Designing a minibinder against a Prevotella DUF4878 protein

The target is a DUF4878 domain-containing protein from unclassified Prevotella.

Target sequence: MRNILFCAAFGLLAMGCSDKDPRDMAAEAAKAYYDSLMAGGYGFFVDGVYRSDSIPSSYRDQLVVNAKMYVYELKEEHNGVNDIRIVRSSADSVSKVTNVFLMLCFGDSVNEEIVVPMVEKDGKWLMK

Starting binder sequence: NDDDDEREIRKLARKARFVSYRFGAIVFKNKNPKNFAKMFRILQLLQTLEIYLEQGDITSARKRLEKIQKLVSELEEQ

The two are predicted to dock like this:
């Protein structure tokens, strides 16, 4: 009897996942990539970019260095990033891109909005 | 009015294409890895500007273009 309840629990979890708005999922993913980037998760950020082909590990290592340098430039110019806020998102059904608007809230109290184009591939939201 | 807005959007789009050309020349000629961070930042802001123009957000597009022009000029002066 108790082993049968595992099957019911799996069904309940799947149902909960199916109720999310894709635009909200894209926005949460974009924020997570940038939150991770600012927290030193450069590899997670780099691997979050959609690529049609795999890339050599030496090129990926260079992209990780570039992400780190981007964070350092923001530290130098704006005293870092204190917060990242989702402003809005909009989906384009023709291109299948969801444009997520993030506000970068800098340590010097300057705010800067960026647009992060997002695509869904194989159940994952990736930056384009 | 709508005609004035369309004219301003086309004007901003032309300026965006010009600064994108200048940026492309920097990327093509660049041999200094220290510039990659600023290049990524400019690319990110160019993508943002493109969306503002597509959505007709003239105020945001103008401000973003000014920032991009400043950053591109800084790289050109190196």
């Amino acid at each position: 009897m108790r082993n049968i309840l595992f099957c019911a629990a799996f069904g309940l979890l799947a149902m909960g996942c199916s109720d999310k708005d894709p635009r909200d999922m894209a926005a949460e993913a974009a924020k997570a990539y940038y939150d991770s980037l600012m927290a030193g998760g450069y590899g997670f950020f780099v691997d979050g970019v959609y690529r049609s082909d795999s890339i050599p590990s030496s090129y990926r290592d260079q992209l990780v260095v570039n992400a780190k340098m981007y964070v350092y430039e923001l530290k130098e110019e704006h005293n870092g990033v204190n917060d990242i806020r989702i402003v809005r998102s909009s989906a384009d059904s023709v291109s299948k891109v969801t444009n997520v608007f993030l506000m970068l809230c800098f340590g010097d109290s300057v705010n800067e909005e960026i647009v992060v184009p997002m695509v869904e591939k194989d159940g994952k939201w990736l930056m384009k | 009015n709508d005609d004035d807005d369309e004219r301003e959007i086309r004007k901003l789009a032309r300026k965006a294409r010009f600064v994108s050309y200048r940026f492309g020349a920097i990327v093509f000629k660049n041999k200094n890895p220290k510039n990659f961070a600023k290049m990524f930042r400019i690319l990110q802001l160019l993508q943002t500007l493109e969306i503002y123009l597509e959505q007709g957000d003239i105020t945001s597009a103008r401000k973003r273009l000014e920032k991009i022009q400043k950053l591109v000029s800084e790289l050109e002066e190196q």

All structures and outcomes here are computed predictions, plausible but untested by experiment.

1. Problem: With the starting binder as the baseline, what do Phe36→Leu and Arg41→Ala do? Solution: The candidate comes out far behind in the prediction and cannot be placed reliably on the target. Binder Phe36 had rested on target Asn66, while Arg41 lay against target Tyr70 and Leu74 and formed a salt bridge with Glu112. Alanine has neither arginine's reach nor its charge, a plausible cause, though either substitution could contribute.

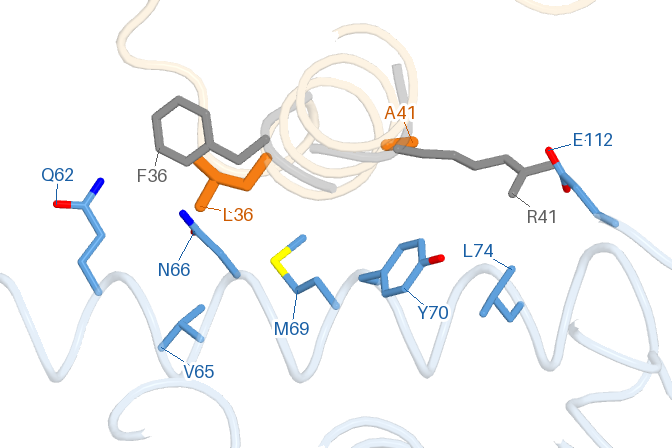
Arg41→Ala and Phe36→Leu, with old side chains gray, new ones orange and target residues, including Asn66, Tyr70 and Glu112, blue. Throughout, dashed lines are the polar contacts of just the one model drawn; the text goes by what most predictions agree on, which may be fewer bonds.

2. Problem: How does the binder fare with Phe40→His and Tyr52→Leu? Solution: It is expected to be a much weaker binder, with no dependable binding position. In the baseline, Phe40 meets target Phe45 and Tyr70, while Tyr52 touches target Phe101 and hydrogen-bonds to Glu113. Histidine may be too polar for that aromatic patch, and leucine lacks tyrosine's hydroxyl.

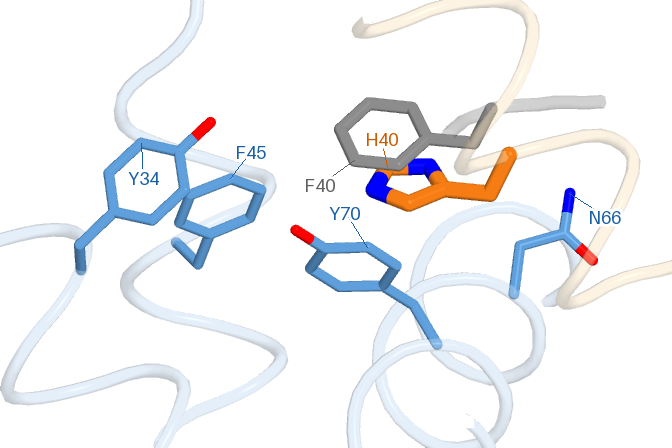
Phe40→His beside target Tyr34, Phe45 and Tyr70.

3. Problem: What follows from Arg41→Thr and Ile51→His? Solution: The prediction puts this candidate far behind and leaves its placement uncertain. Threonine cannot keep the salt bridge to target Glu112. Histidine brings a polar ring where binder Ile51 fitted against target Asn99, Phe101 and Val115, probably a poor match for that mostly nonpolar surface.

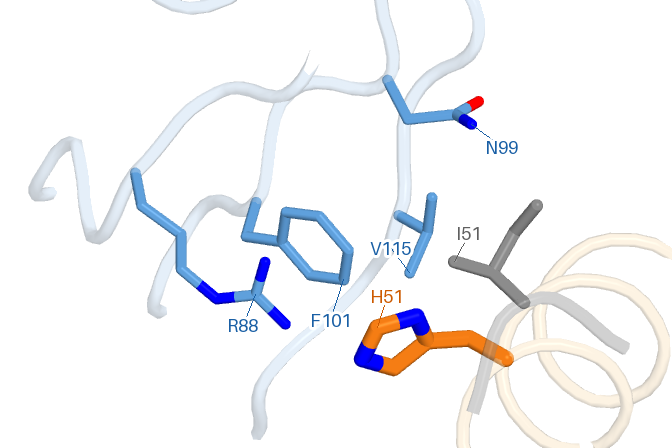
Ile51→His beside target Asn99, Phe101 and Val115.

4. Problem: How do Arg41→Val and Tyr52→Phe compare with the baseline? Solution: Much weaker binding is expected, and no convincing complex emerges. Valine is short and uncharged, and phenylalanine keeps the ring without the hydroxyl. Losing the polar links to target Glu112 and Glu113 may explain the result.

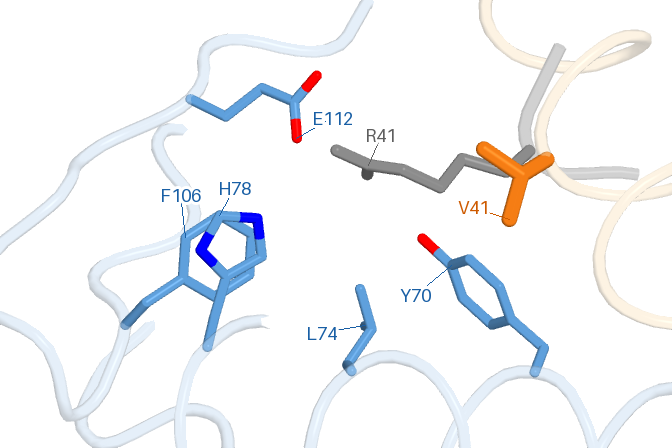
Arg41→Val beside target Tyr70, Leu74 and Glu112.

5. Problem: What happens with Arg41→Glu and Thr48→Val? Solution: The candidate falls far behind in the prediction, without a settled position. Glutamate probably repels target Glu112, the arginine's former partner. Valine resembles threonine in shape but cannot make its hydrogen bond to the backbone of target Val115.

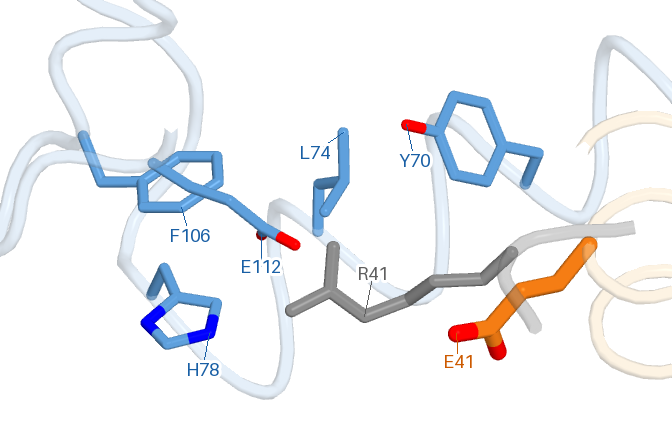
Arg41→Glu beside target Tyr70, Leu74 and Glu112.

6. Problem: What do Gln47→Lys and Thr48→Ile do? Solution: This candidate comes out ahead in the prediction and becomes the baseline. Binder Ile48 gives up the backbone hydrogen bond, keeps touching target Ile114 and Val115, and also reaches Phe101 and Glu113. Binder Ala37 gains contact with target Tyr70. Position 47 only grazes the target before and after, so broader nonpolar packing on the target's strands is the likelier explanation, though it is not isolated.

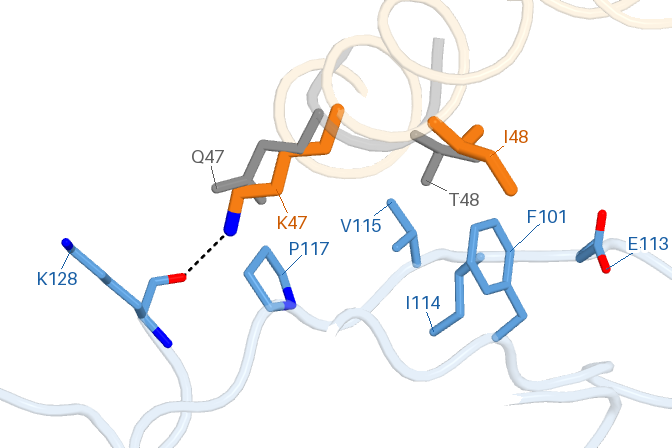
Thr48→Ile and Gln47→Lys beside target Phe101, Ile114, Val115 and Lys128.

7. Problem: How does the binder fare with Phe36→Ser, Ala37→Leu, Ile48→Ala and Ile51→Leu? Solution: It is expected to bind far more weakly, and its placement is unreliable. Serine and alanine remove much of the surface that met target Asn66 and the strand around Ile114. Leu37 may crowd the target helix at Met69 and Tyr70, while Leu51 changes the shape offered to target Phe101. These effects cannot be separated.

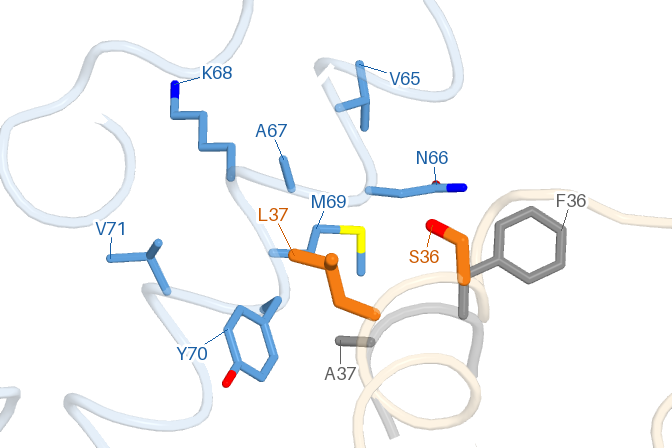
Ala37→Leu and Phe36→Ser, overlaid on the earlier design's pose, beside target Asn66, Met69 and Tyr70.

8. Problem: What follows from Gln44→Leu and Leu45→Arg? Solution: The pair lands far behind in the prediction, with no trustworthy complex. Leucine cannot make Gln44's hydrogen bonds to target Tyr34 and Tyr70. Arginine might seem suited to target Glu112, which Leu45 touched, but it could compete with binder Arg41. The contacts do not settle the cause.

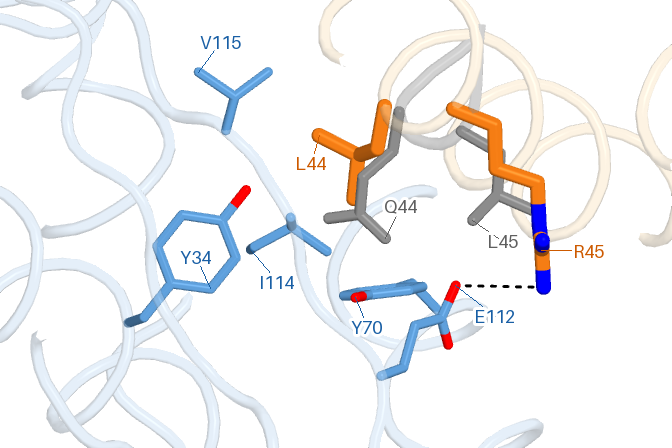
Gln44→Leu and Leu45→Arg beside target Tyr34, Tyr70 and Glu112.

9. Problem: What happens with Ala37→Lys, Lys38→Arg, Arg41→Tyr and Ile48→Tyr? Solution: A much weaker binder is expected, lacking any clear binding position. Tyr41 forfeits the baseline's salt bridges to target Glu77 and Glu112. Arg38 keeps a positive charge near target Glu73, but the bulkier residues at 37 and 48 may not fit against the target's helix and strands.

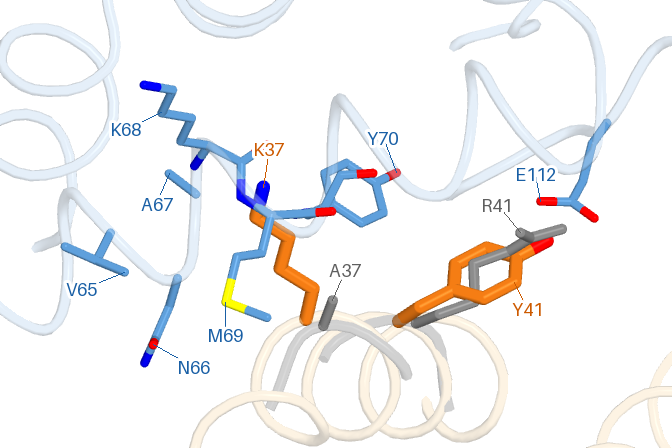
Arg41→Tyr and Ala37→Lys, overlaid on the earlier design's pose, beside target Met69, Tyr70 and Glu112.

10. Problem: How do Lys38→His and Lys67→Ser compare with the baseline? Solution: They come out behind in the prediction. His38 hydrogen-bonds to target Glu73 but loses lysine's packing there, and position 67 has no lasting contact either way. Binder Ala37 leaves target Met69 and Tyr70, and Arg41 exchanges target Glu112 for Glu73, suggesting a less snug fit.

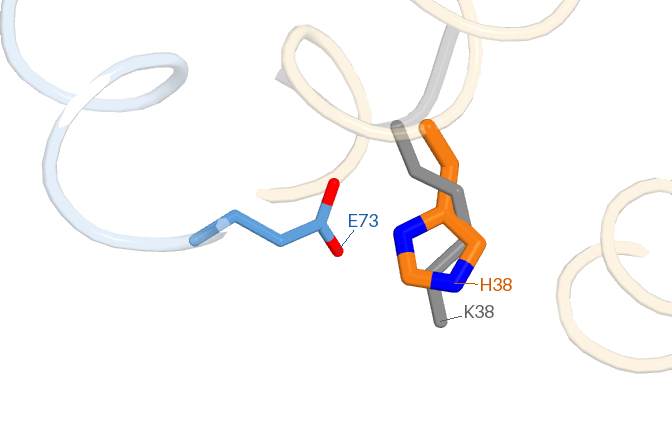
Lys38→His beside target Glu73.

11. Problem: What do Ile51→Val and Glu54→Arg do? Solution: The candidate is expected to be a stronger binder, and both substitutions join the baseline. The smaller Val51 keeps target Phe101 but loses Val115, and neither residue at 54 holds a steady contact. Binder Leu45 and Ile48 also lose touch with target Glu112 and Ile114, respectively. These contacts do not explain the gain.

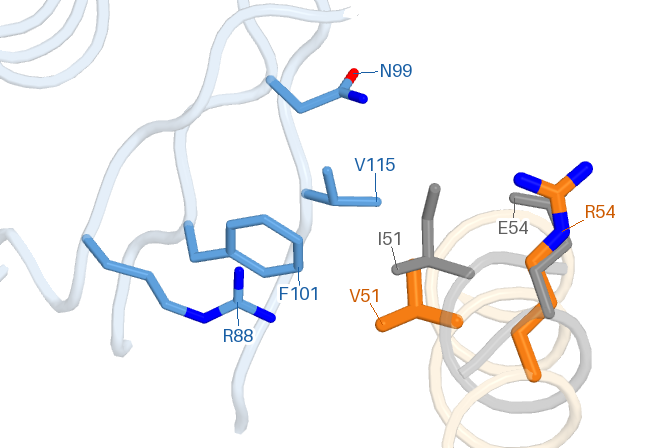
Ile51→Val and Glu54→Arg beside target Arg88, Phe101 and Val115.

12. Problem: What follows from Ala37→Tyr and Val51→Ile? Solution: The prediction places the candidate far behind. Tyr37 leaves target Met69 and reaches Leu74 and Glu77, while Ile51 adds target Asn99 and Val115. New salt bridges form elsewhere, but binder Gln44 loses its hydrogen bond to target Tyr34 and its packing on Tyr70. Since earlier baselines tolerate Ile51, the large ring at 37 is the likelier cause, perhaps by displacing the binder's helix.

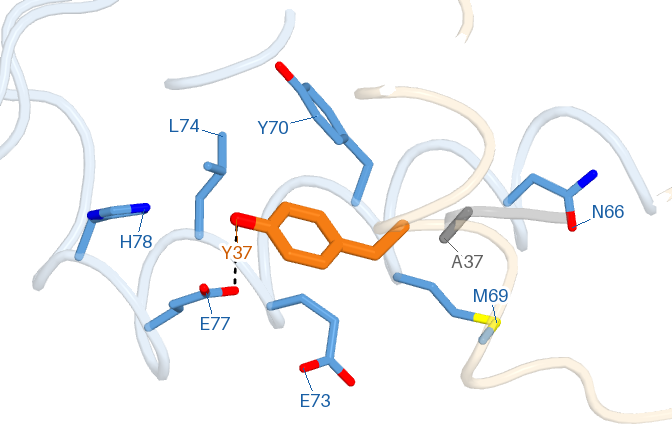
Ala37→Tyr beside target Tyr70, Glu73, Leu74 and Glu77.

13. Problem: How does the binder fare with Ala37→Gly and Lys70→Arg? Solution: It moves ahead in the prediction and becomes the baseline. Gly37 only brushes target Met69, Tyr70 and Glu73, where alanine packed, and binder position 70 still has no steady contact. However, binder Phe40, Arg41 and Gln44 gain packing on target Phe45, Glu73 and Ile114, respectively. Removing the methyl group may let the helix settle closer, despite glycine's usual cost to helix stability.

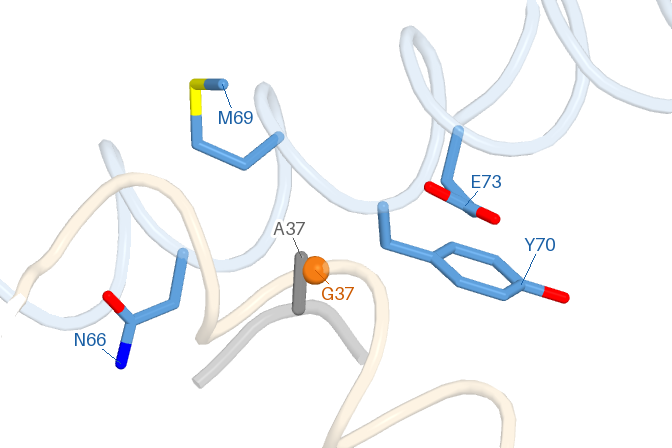
Ala37→Gly beside target Met69, Tyr70 and Glu73.

14. Problem: What happens with Phe36→Leu, Gln44→Ile, Arg64→Lys and Glu77→Asp? Solution: Stronger binding is expected, and all four enter the baseline. Position 36 switches from target Asn66 to Met69. Ile44 drops glutamine's hydrogen bonds but stays against target Tyr70 and Ile114, which may suit a nonpolar side chain. Lys64 hydrogen-bonds to the backbone of target Glu113, a residue the arginine only grazed, while Asp77 makes no steady contact. Binder Lys38 and Arg41 also gain salt bridges to target Glu73. No single substitution can take the credit.

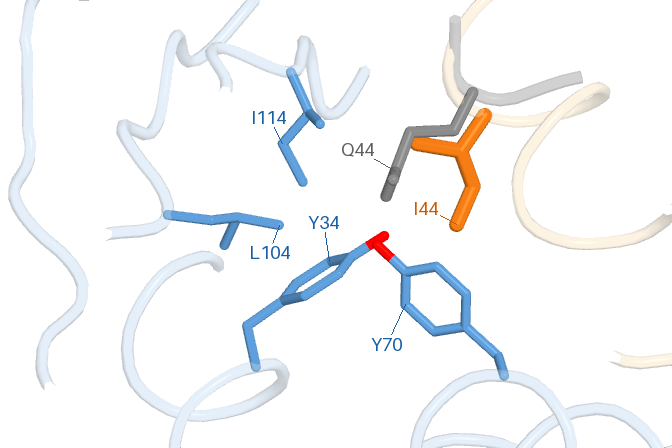
Gln44→Ile beside target Tyr34, Tyr70 and Ile114.

15. Problem: What do Leu36→Gln, Phe40→His, Leu45→Val and Ile48→Thr do? Solution: The candidate comes out behind in the prediction. Gln36 adds contact with target Asn66, but His40 loses target Phe45 and Val45 scarcely reaches target Glu112. Thr48 restores the backbone hydrogen bond to target Val115 while losing Phe101 and Glu113. The lost packing probably outweighs the polar gains.

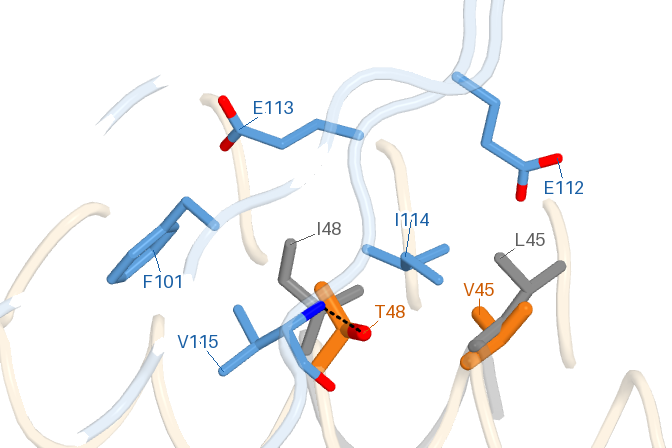
Ile48→Thr and Leu45→Val beside target Phe101, Glu112 and Val115.

16. Problem: How do Lys34→Gln and Leu45→Val compare with the baseline? Solution: They are expected to give a weaker binder. Position 34 only skims target Met69 in either form, whereas the shorter Val45 largely loses leucine's contact with target Glu112. Binder Phe40 also leaves target Phe45, and Arg41 loses its salt bridge to target Glu73. Shortening residue 45 is the likelier cause, though it is never tested alone.

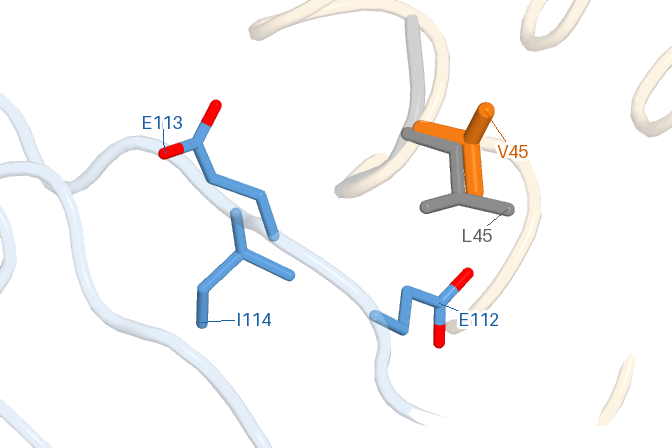
Leu45→Val beside target Glu112, Glu113 and Ile114.

The best design is candidate 14, which comes out far ahead of the start in the prediction and has a confidently modelled interface. It carries Phe36→Leu, Ala37→Gly, Gln44→Ile, Gln47→Lys, Thr48→Ile, Ile51→Val, Glu54→Arg, Arg64→Lys, Lys70→Arg and Glu77→Asp.

Final binder sequence: NDDDDEREIRKLARKARFVSYRFGAIVFKNKNPKNLGKMFRILILLKILEVYLRQGDITSARKKLEKIQRLVSELEDQ

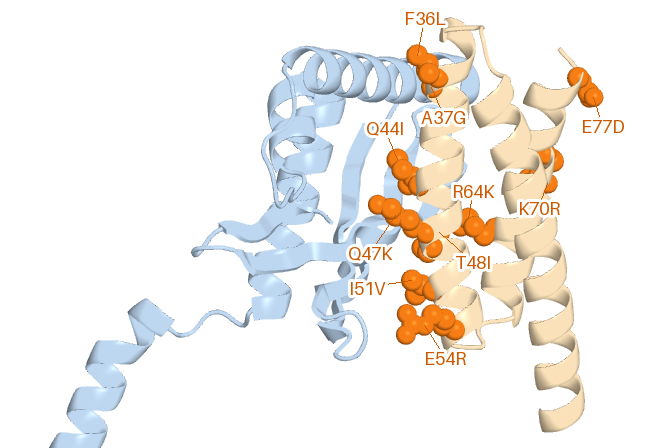
The final complex, with the target pale blue, the binder pale orange and side chains that differ from the start as orange spheres.

The predictions favor a binder whose second helix lays a largely nonpolar face across the target's helices and strands. That means an aromatic Phe40 against target Phe45 and Tyr70, Ile44 against target Tyr70 and Ile114, and Ile48 and Val51 against target Phe101 and Val115. Leucines at 36 and 45 reach target Met69 and Glu112, and position 37 is best kept very small.

Around this face, the predictions favor positive charges opposite the target's acidic residues: Arg41 with target Glu73 and Glu112, Lys38 with target Glu73, and, in the final complex, Arg54 with target Asp92. Binder Tyr52 and Gln55 hydrogen-bond to target Glu113 and Arg88, and binder Lys47 and Lys64 to the target's backbone. The changes to avoid are replacing Arg41, adding bulk at 37, putting histidine at 40 and shortening 45 or 48, although each of these lessons is inferred from candidates with several substitutions.